Lecture notes: reading a helical binding site, one replacement at a time

The most distinctive residue of this site is a tryptophan, a broad aromatic side chain that offers a binder both a flat greasy face and a polar N-H group. It belongs to the N-terminal domain of a lysozyme inhibitor LprI family protein from unclassified Lysobacter, the target of these notes. The binder is a small helical protein of 94 residues. Structures and outcomes alike are computed, not measured: every effect reported below rests on how a structure prediction model scored the interface.

Target sequence: MLLPILLAAATCGLPPDSNLDSVIAFGNSTSYPLGMKTCKQLFPEHSDAYDAALKEWKAANVDKVKAGRGIIAEEGRRTGVDTIGMIRDNQIWLDERLRAAPKEQQTNSCNQLLKEIRGDGDGDPASGSNG
Starting binder sequence: MSEKTKELIDEAVKKGIEILDSDGDIEDLINKAISEGLEFLEENAGGALEIIVTAHNKFLEEIKDKYTLKDLIMINKVFSRKLLKHILKKREEN

In silico complex, binder last:
Amino acid sequence: MLLPILLAAATCGLPPDSNLDSVIAFGNSTSYPLGMKTCKQLFPEHSDAYDAALKEWKAANVDKVKAGRGIIAEEGRRTGVDTIGMIRDNQIWLDERLRAAPKEQQTNSCNQLLKEIRGDGDGDPASGSNG
Amino acid sequence: MSEKTKELIDEAVKKGIEILDSDGDIEDLINKAISEGLEFLEENAGGALEIIVTAHNKFLEEIKDKYTLKDLIMINKVFSRKLLKHILKKREEN
């Protein structure tokens, strides 16, 4: 989903959708490497797929991540809240629970994360029809 | 953090848990719990980011043994999206 941001940057400069996509991409740029690191530890046989997916995601989202980082860092300075640290700590909390979870849950969670990073599924929690 | 603020956080967490315990689709309940918690903290604590994050972390800790890992991941994704929207709204207000 690179194209909408590039087009918006060329024409407007401050569309609300572009800013939301950018801060989401930044959050994911913090969360996805941590989650994939845990998944590689649990399923080393899938490490190449995890690394490739993350590399491709990072390459596709460079501009969004840069813009989102700037927004979040500015708000952190304004408010005194370490938002970057919050995102990291929240993912670490989830990863600890993943490591302690039964094998079936570990498998399902890592498969879902991989699908989300690749964009293969919608990755949307609202997608109840897929179960 | 003041005693008043701790009470507000505890109240927000309690409200969220009560909503999650309701009948209904889990995704709808998650969205409702997080939205009402954010609305409560906006109205009563000025929507301060530190307070919102503290409340969310406490909420997760209170429910972690009652909900599946899939549900906890969904709760965190919904919260993150709504928090980021909140940040953008505050930025817009300057």

The tryptophan is W93 of the target. Around it, the target's helices present greasy residues such as L20, V23 and I24, along with charged ones such as R97 and E116. In the starting model, the binder met this surface mainly with its third and fourth helices. L60 and L72 lay against W93, E61 hydrogen-bonded to it, and D65 formed a salt bridge with R97. Each round below tested one or two replacements on the best design so far, called the template.

The first round tried L88K near the end of the binder's fourth helix. L88 had nestled among the target's N19, L20 and V23. The variant was far inferior by the score, and the template stayed as it was. K88 had no reliably predicted position, so no new contacts can be described. A likely reason is that a charged side chain is costly to place among greasy neighbors.

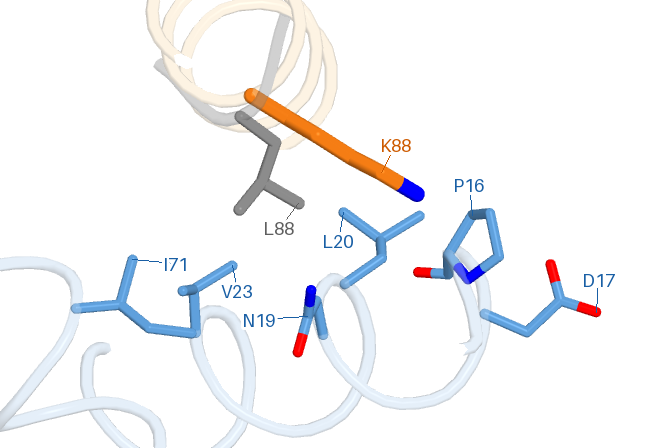
Close-up of L88K laid onto the earlier design's pose, with the old side chain gray, the new one orange and target residues P16, D17, N19, L20, V23 and I71 blue. In every panel, a dashed line is a polar contact in that particular model; the text follows the consensus of the predictions, so the two can differ.

The next round moved to the third helix with L49F. L49 had rested on the target's V81. The replacement made almost no difference in silico, and the template was kept. F49 still covered V81 and also reached T83, while the binder's placement shifted somewhat. The contacts do not explain why the added reach brought no gain.

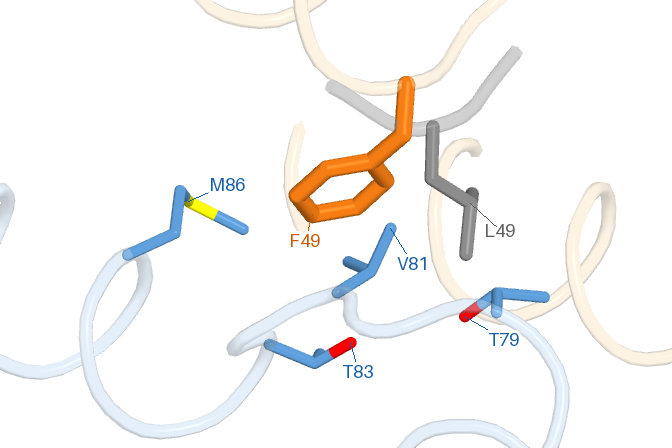
Close-up of L49F with target residues T79, V81, T83 and M86.

Two replacements then came together: E27W on the second helix, where E27 had lain against the target's A126, and L88E, at the leucine contacting N19, L20 and V23. The pair was predicted to bind much more weakly, so neither was carried forward. Neither new side chain was placed with confidence. A negative charge at 88 probably suits that greasy patch poorly, but the two effects cannot be separated.

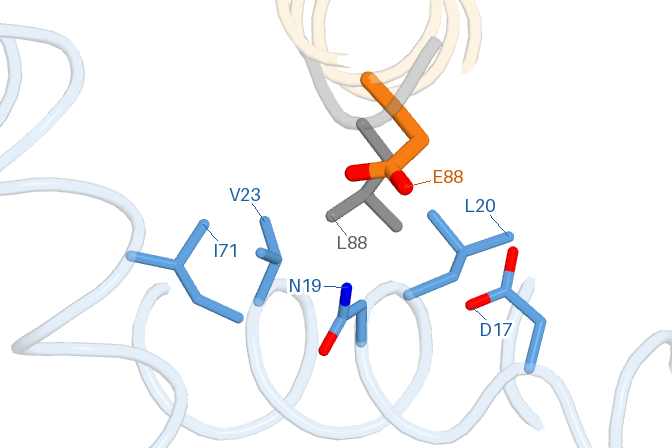
Close-up of L88E with target residues D17, N19, L20, V23 and I71.

L69H came next, at the start of the fourth helix, where L69 had touched only the target's L98. This variant outperformed the template in silico and replaced it. The side chain of H69 hydrogen-bonded to S109 and to the backbone of L94, its own backbone hydrogen-bonded to Q105, and it also lay against R97 and L98. The likely advantage is that histidine can form polar contacts that leucine's side chain cannot.

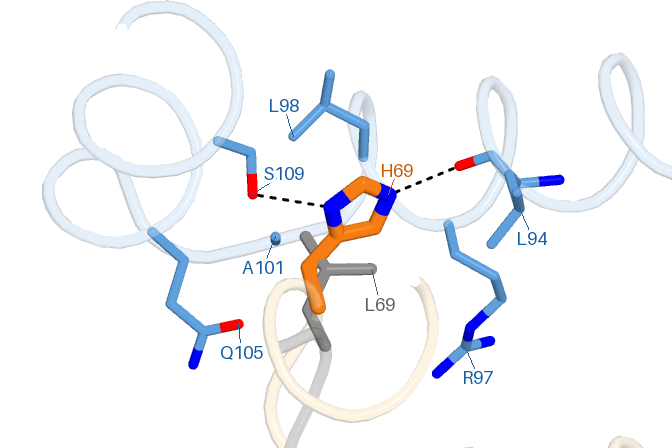
Close-up of L69H with target residues L94, R97, L98, A101, Q105 and S109.

The following round paired E61D with D65Q on the third helix. E61 had hydrogen-bonded to W93 and lain against it; D65 had held R97 in a salt bridge. By the model, the double variant was far less likely to bind, and the template was unchanged. D61 lost lasting contact with the target, Q65 only grazed R97, and the binder shifted. Aspartate is shorter than glutamate, and glutamine has no charge to offer R97, so both changes may have hurt.

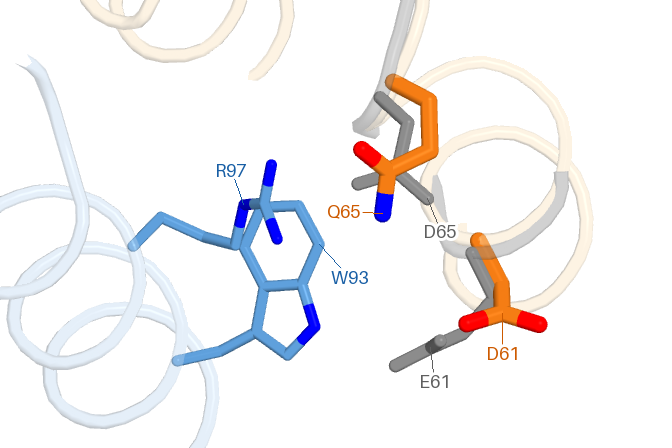
Close-up of E61D and D65Q with target residues W93 and R97.

E61 was tested again, this time as E61I together with K77R. K77, on the fourth helix, had formed a salt bridge with the target's E116. The pair was far inferior by the score and was dropped. I61 made no lasting contact, whereas R77 kept the salt bridge and added a hydrogen bond to N28. The loss of the polar link to W93 is the more plausible cause, though the pairing leaves this unproven.

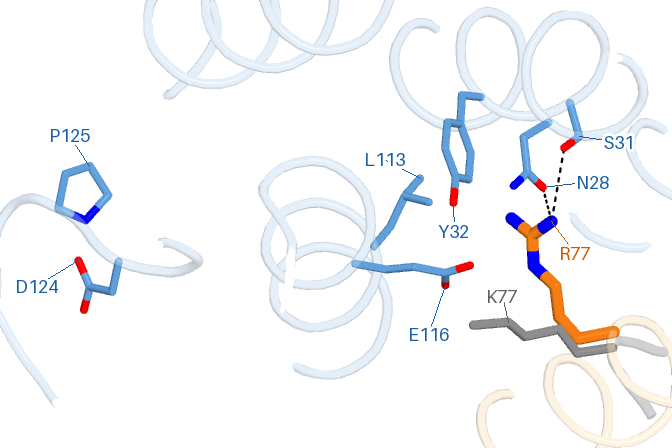
Close-up of K77R with target residues N28, S31, Y32, L113, E116, D124 and P125.

Another pair followed on the fourth helix: K70V and I73T. K70 had only brushed the target's S109 and Q112, and I73 had done little more with L94 and S109. Together they were predicted to bind more tightly, and both entered the template. V70 now sat against N108 and S109, while T73 merely grazed L94. Lysine's charge had found no evident partner at 70, so losing it may have cost little, but the gain belongs to the pair.

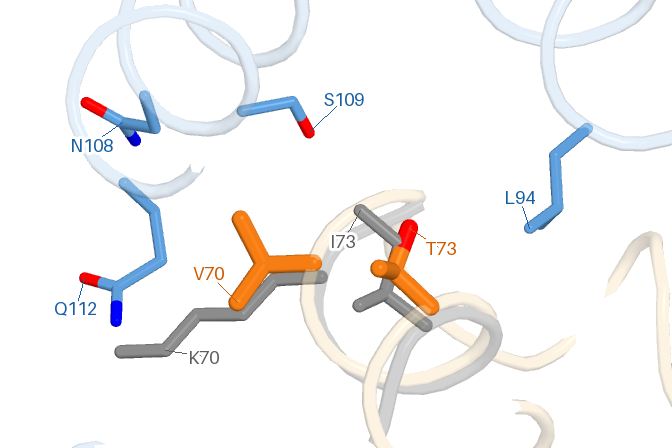
Close-up of K70V and I73T with target residues L94, N108, S109 and Q112.

K77S then tested position 77 by itself. K77 had both lain against E116 and paired with its charge. The variant was level with the template by the score and was not adopted. S77 hardly reached E116. Serine is short and uncharged, so the salt bridge was gone; its predicted contribution was apparently small.

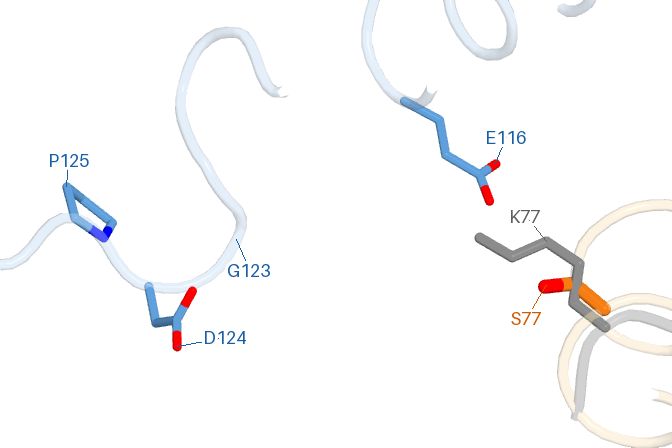
Close-up of K77S with target residues E116, G123, D124 and P125.

The next round, H69L, restored the original leucine at 69. H69 had been making its hydrogen bonds to S109, the L94 backbone and Q105. The reversal underperformed heavily in silico, and the template kept its histidine. L69 touched only L98, and nearby T68 and V70 lost their contacts with the target as well. This fits the earlier inference that a polar side chain serves better here.

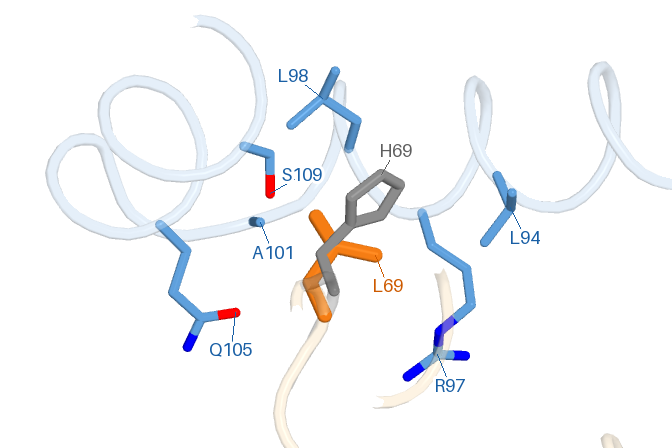
Close-up of H69L with target residues L94, R97, L98, A101, Q105 and S109.

T73S and K85P were tried together on the fourth helix. T73 had grazed L94, and K85 had lain along the target's L20. By the model, the pair was far less likely to bind, and the template held. S73 and P85 kept those same contacts, but the binder shifted and R91 lost its salt bridge with E74. Proline commonly disrupts helices, which makes K85P the likelier culprit, though it was not tested alone.

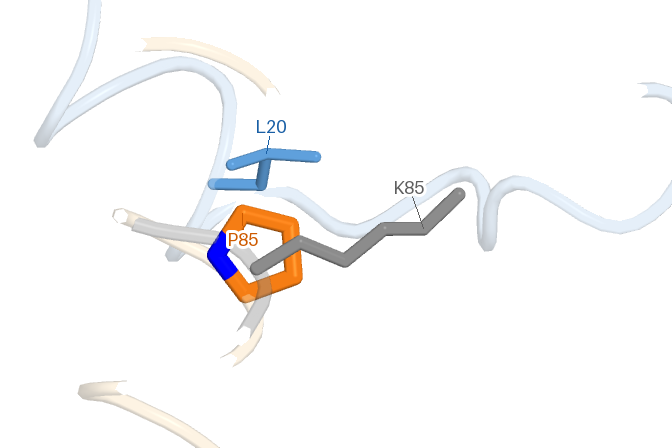
Close-up of K85P, with the old binder laid onto the new pose, and target residue L20.

L72W put a second tryptophan opposite the target's own. L72 had rested against W93. The replacement was predicted to bind much more weakly, and leucine stayed. W72 touched both W93 and R97, yet the binder shifted and D65 lost its salt bridge with R97. The larger side chain may have been too bulky for the existing fit.

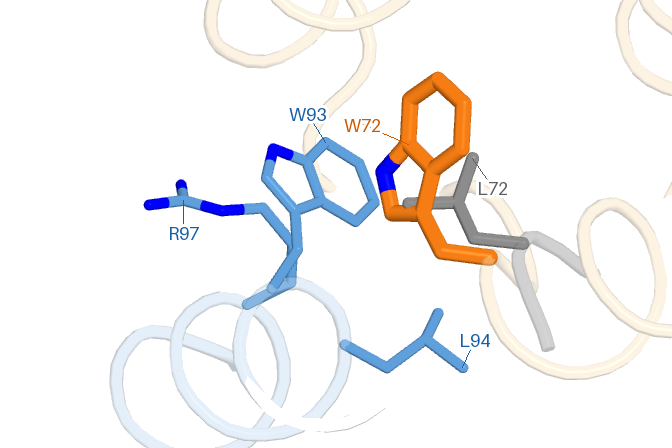
Close-up of L72W with target residues W93, L94 and R97.

E27L and L88F formed the next pair. E27 was now against the target's P125, and L88 remained among N19, L20 and V23. The double variant was inferior by the score, plainly though not drastically, and was set aside. L27 found no lasting contact, and F88 kept only N19. Phenylalanine is greasy but larger and differently shaped, so it may fit this patch less well; the share of each replacement is unknown.

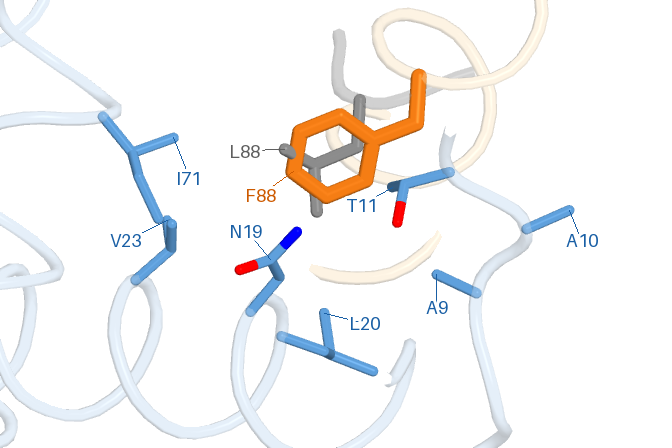
Close-up of L88F with target residues A9, A10, T11, N19, L20, V23 and I71.

K64G and M74I came next. K64, on the third helix, had lain against W93 and R97, with its backbone hydrogen-bonded to R97; M74 had touched P125. The pair performed on a par with the template in silico and was not taken up. G64 kept the backbone hydrogen bond, while I74 lost its contact. Lysine's positive charge near R97 was probably unfavorable, so its removal may have offset the lost packing.

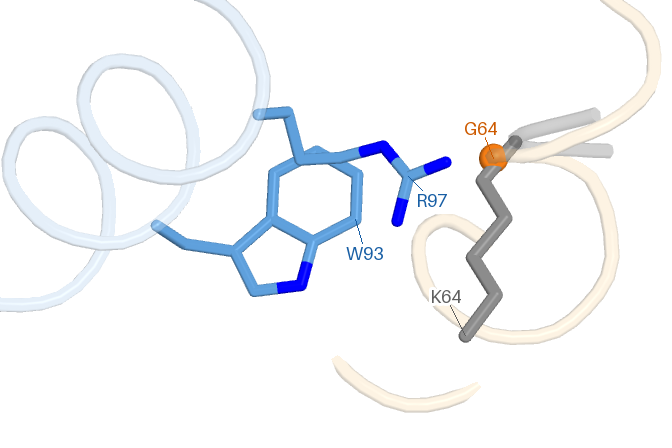
Close-up of K64G with target residues W93 and R97.

R81T followed on the fourth helix. R81 had touched the target's I24, A126 and S127, and its side chain had hydrogen-bonded to the backbone of A126. The score hardly moved, and the template was retained. T81 only skimmed I24. The shorter side chain gave up nearly all these contacts, which suggests that they counted for little in the prediction.

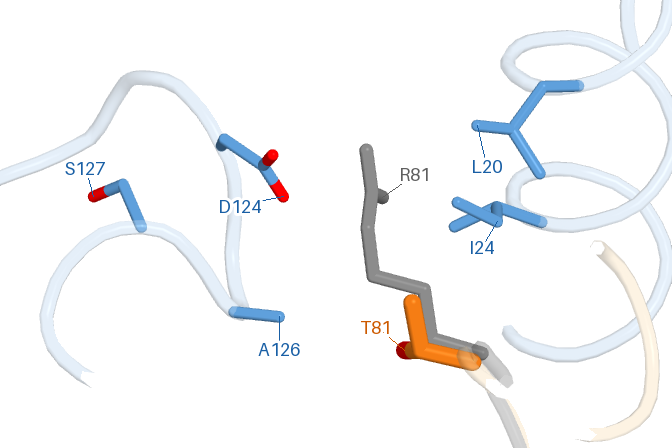
Close-up of R81T with target residues L20, I24, D124, A126 and S127.

V70A was then combined with L84Y. V70 had sat against N108 and S109, and L84 against V23, I24 and I72. This pair was more likely to bind, by the model, and became the template. A70 made only light contact, while Y84 held the same three residues. Tyrosine's larger aromatic side chain may cover them better, but the gain cannot be assigned to either replacement alone.

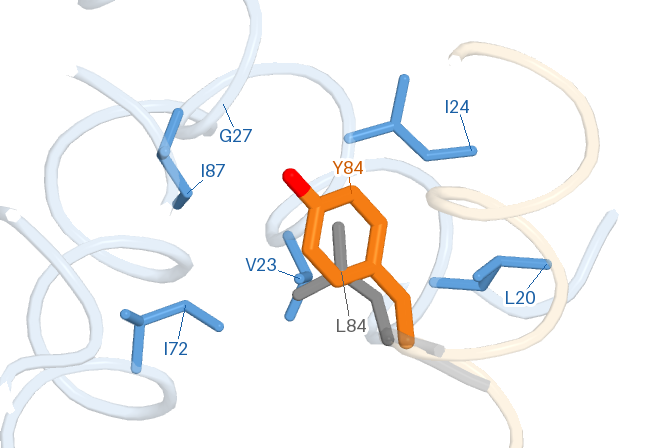
Close-up of L84Y with target residues L20, V23, I24, G27, I72 and I87.

N57Q and R81Y were tested together. N57, on the third helix, had just met the target's N90, and R81 had grazed L20 and I24. The outcome was essentially unchanged, so the template stood. Q57 still made only slight contact, whereas Y81 lay firmly against L20 and I24. The contacts do not show why this brought no benefit.

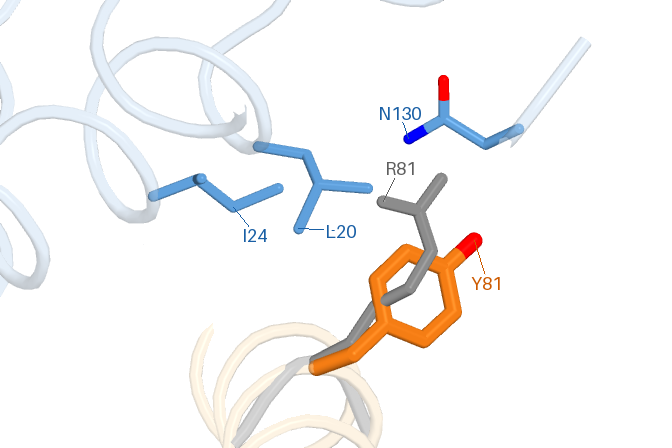
Close-up of R81Y with target residues L20, I24 and N130.

The best design was therefore the one from the round of V70A and L84Y. It differs from the start by L69H, K70A, I73T and L84Y, and it is predicted to be far more likely to bind than the starting design.

Final binder sequence: MSEKTKELIDEAVKKGIEILDSDGDIEDLINKAISEGLEFLEENAGGALEIIVTAHNKFLEEIKDKYTHADLTMINKVFSRKLYKHILKKREEN

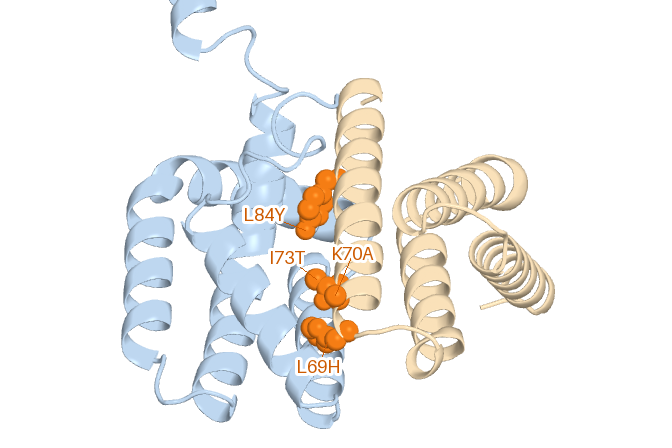
The whole final complex, with the target pale blue, the binder pale orange and the side chains that differ from the start shown as orange spheres.

What does this target want from a binder? The predictions favor a polar, hydrogen-bonding side chain at 69, facing S109 and the L94 backbone; histidine beat leucine in both directions. They favor leucine at 88, against N19, L20 and nearby greasy residues: lysine failed alone, and glutamate and phenylalanine failed in pairs. Leucine is also preferred over tryptophan at 72, beside W93.

Keeping E61 near W93 and D65 near R97 looks prudent, since every variant that altered them did far worse, though always in combination. A tyrosine at 84, over V23, I24 and I72, and a small uncharged residue at 70 appeared in improved designs, but neither was isolated. Positions 77 and 81 look tolerant: losing the salt bridge at 77 or most contacts at 81 changed little. The main things to avoid are charge at 88, excess bulk at 72 and, more tentatively, proline at 85 within the fourth helix.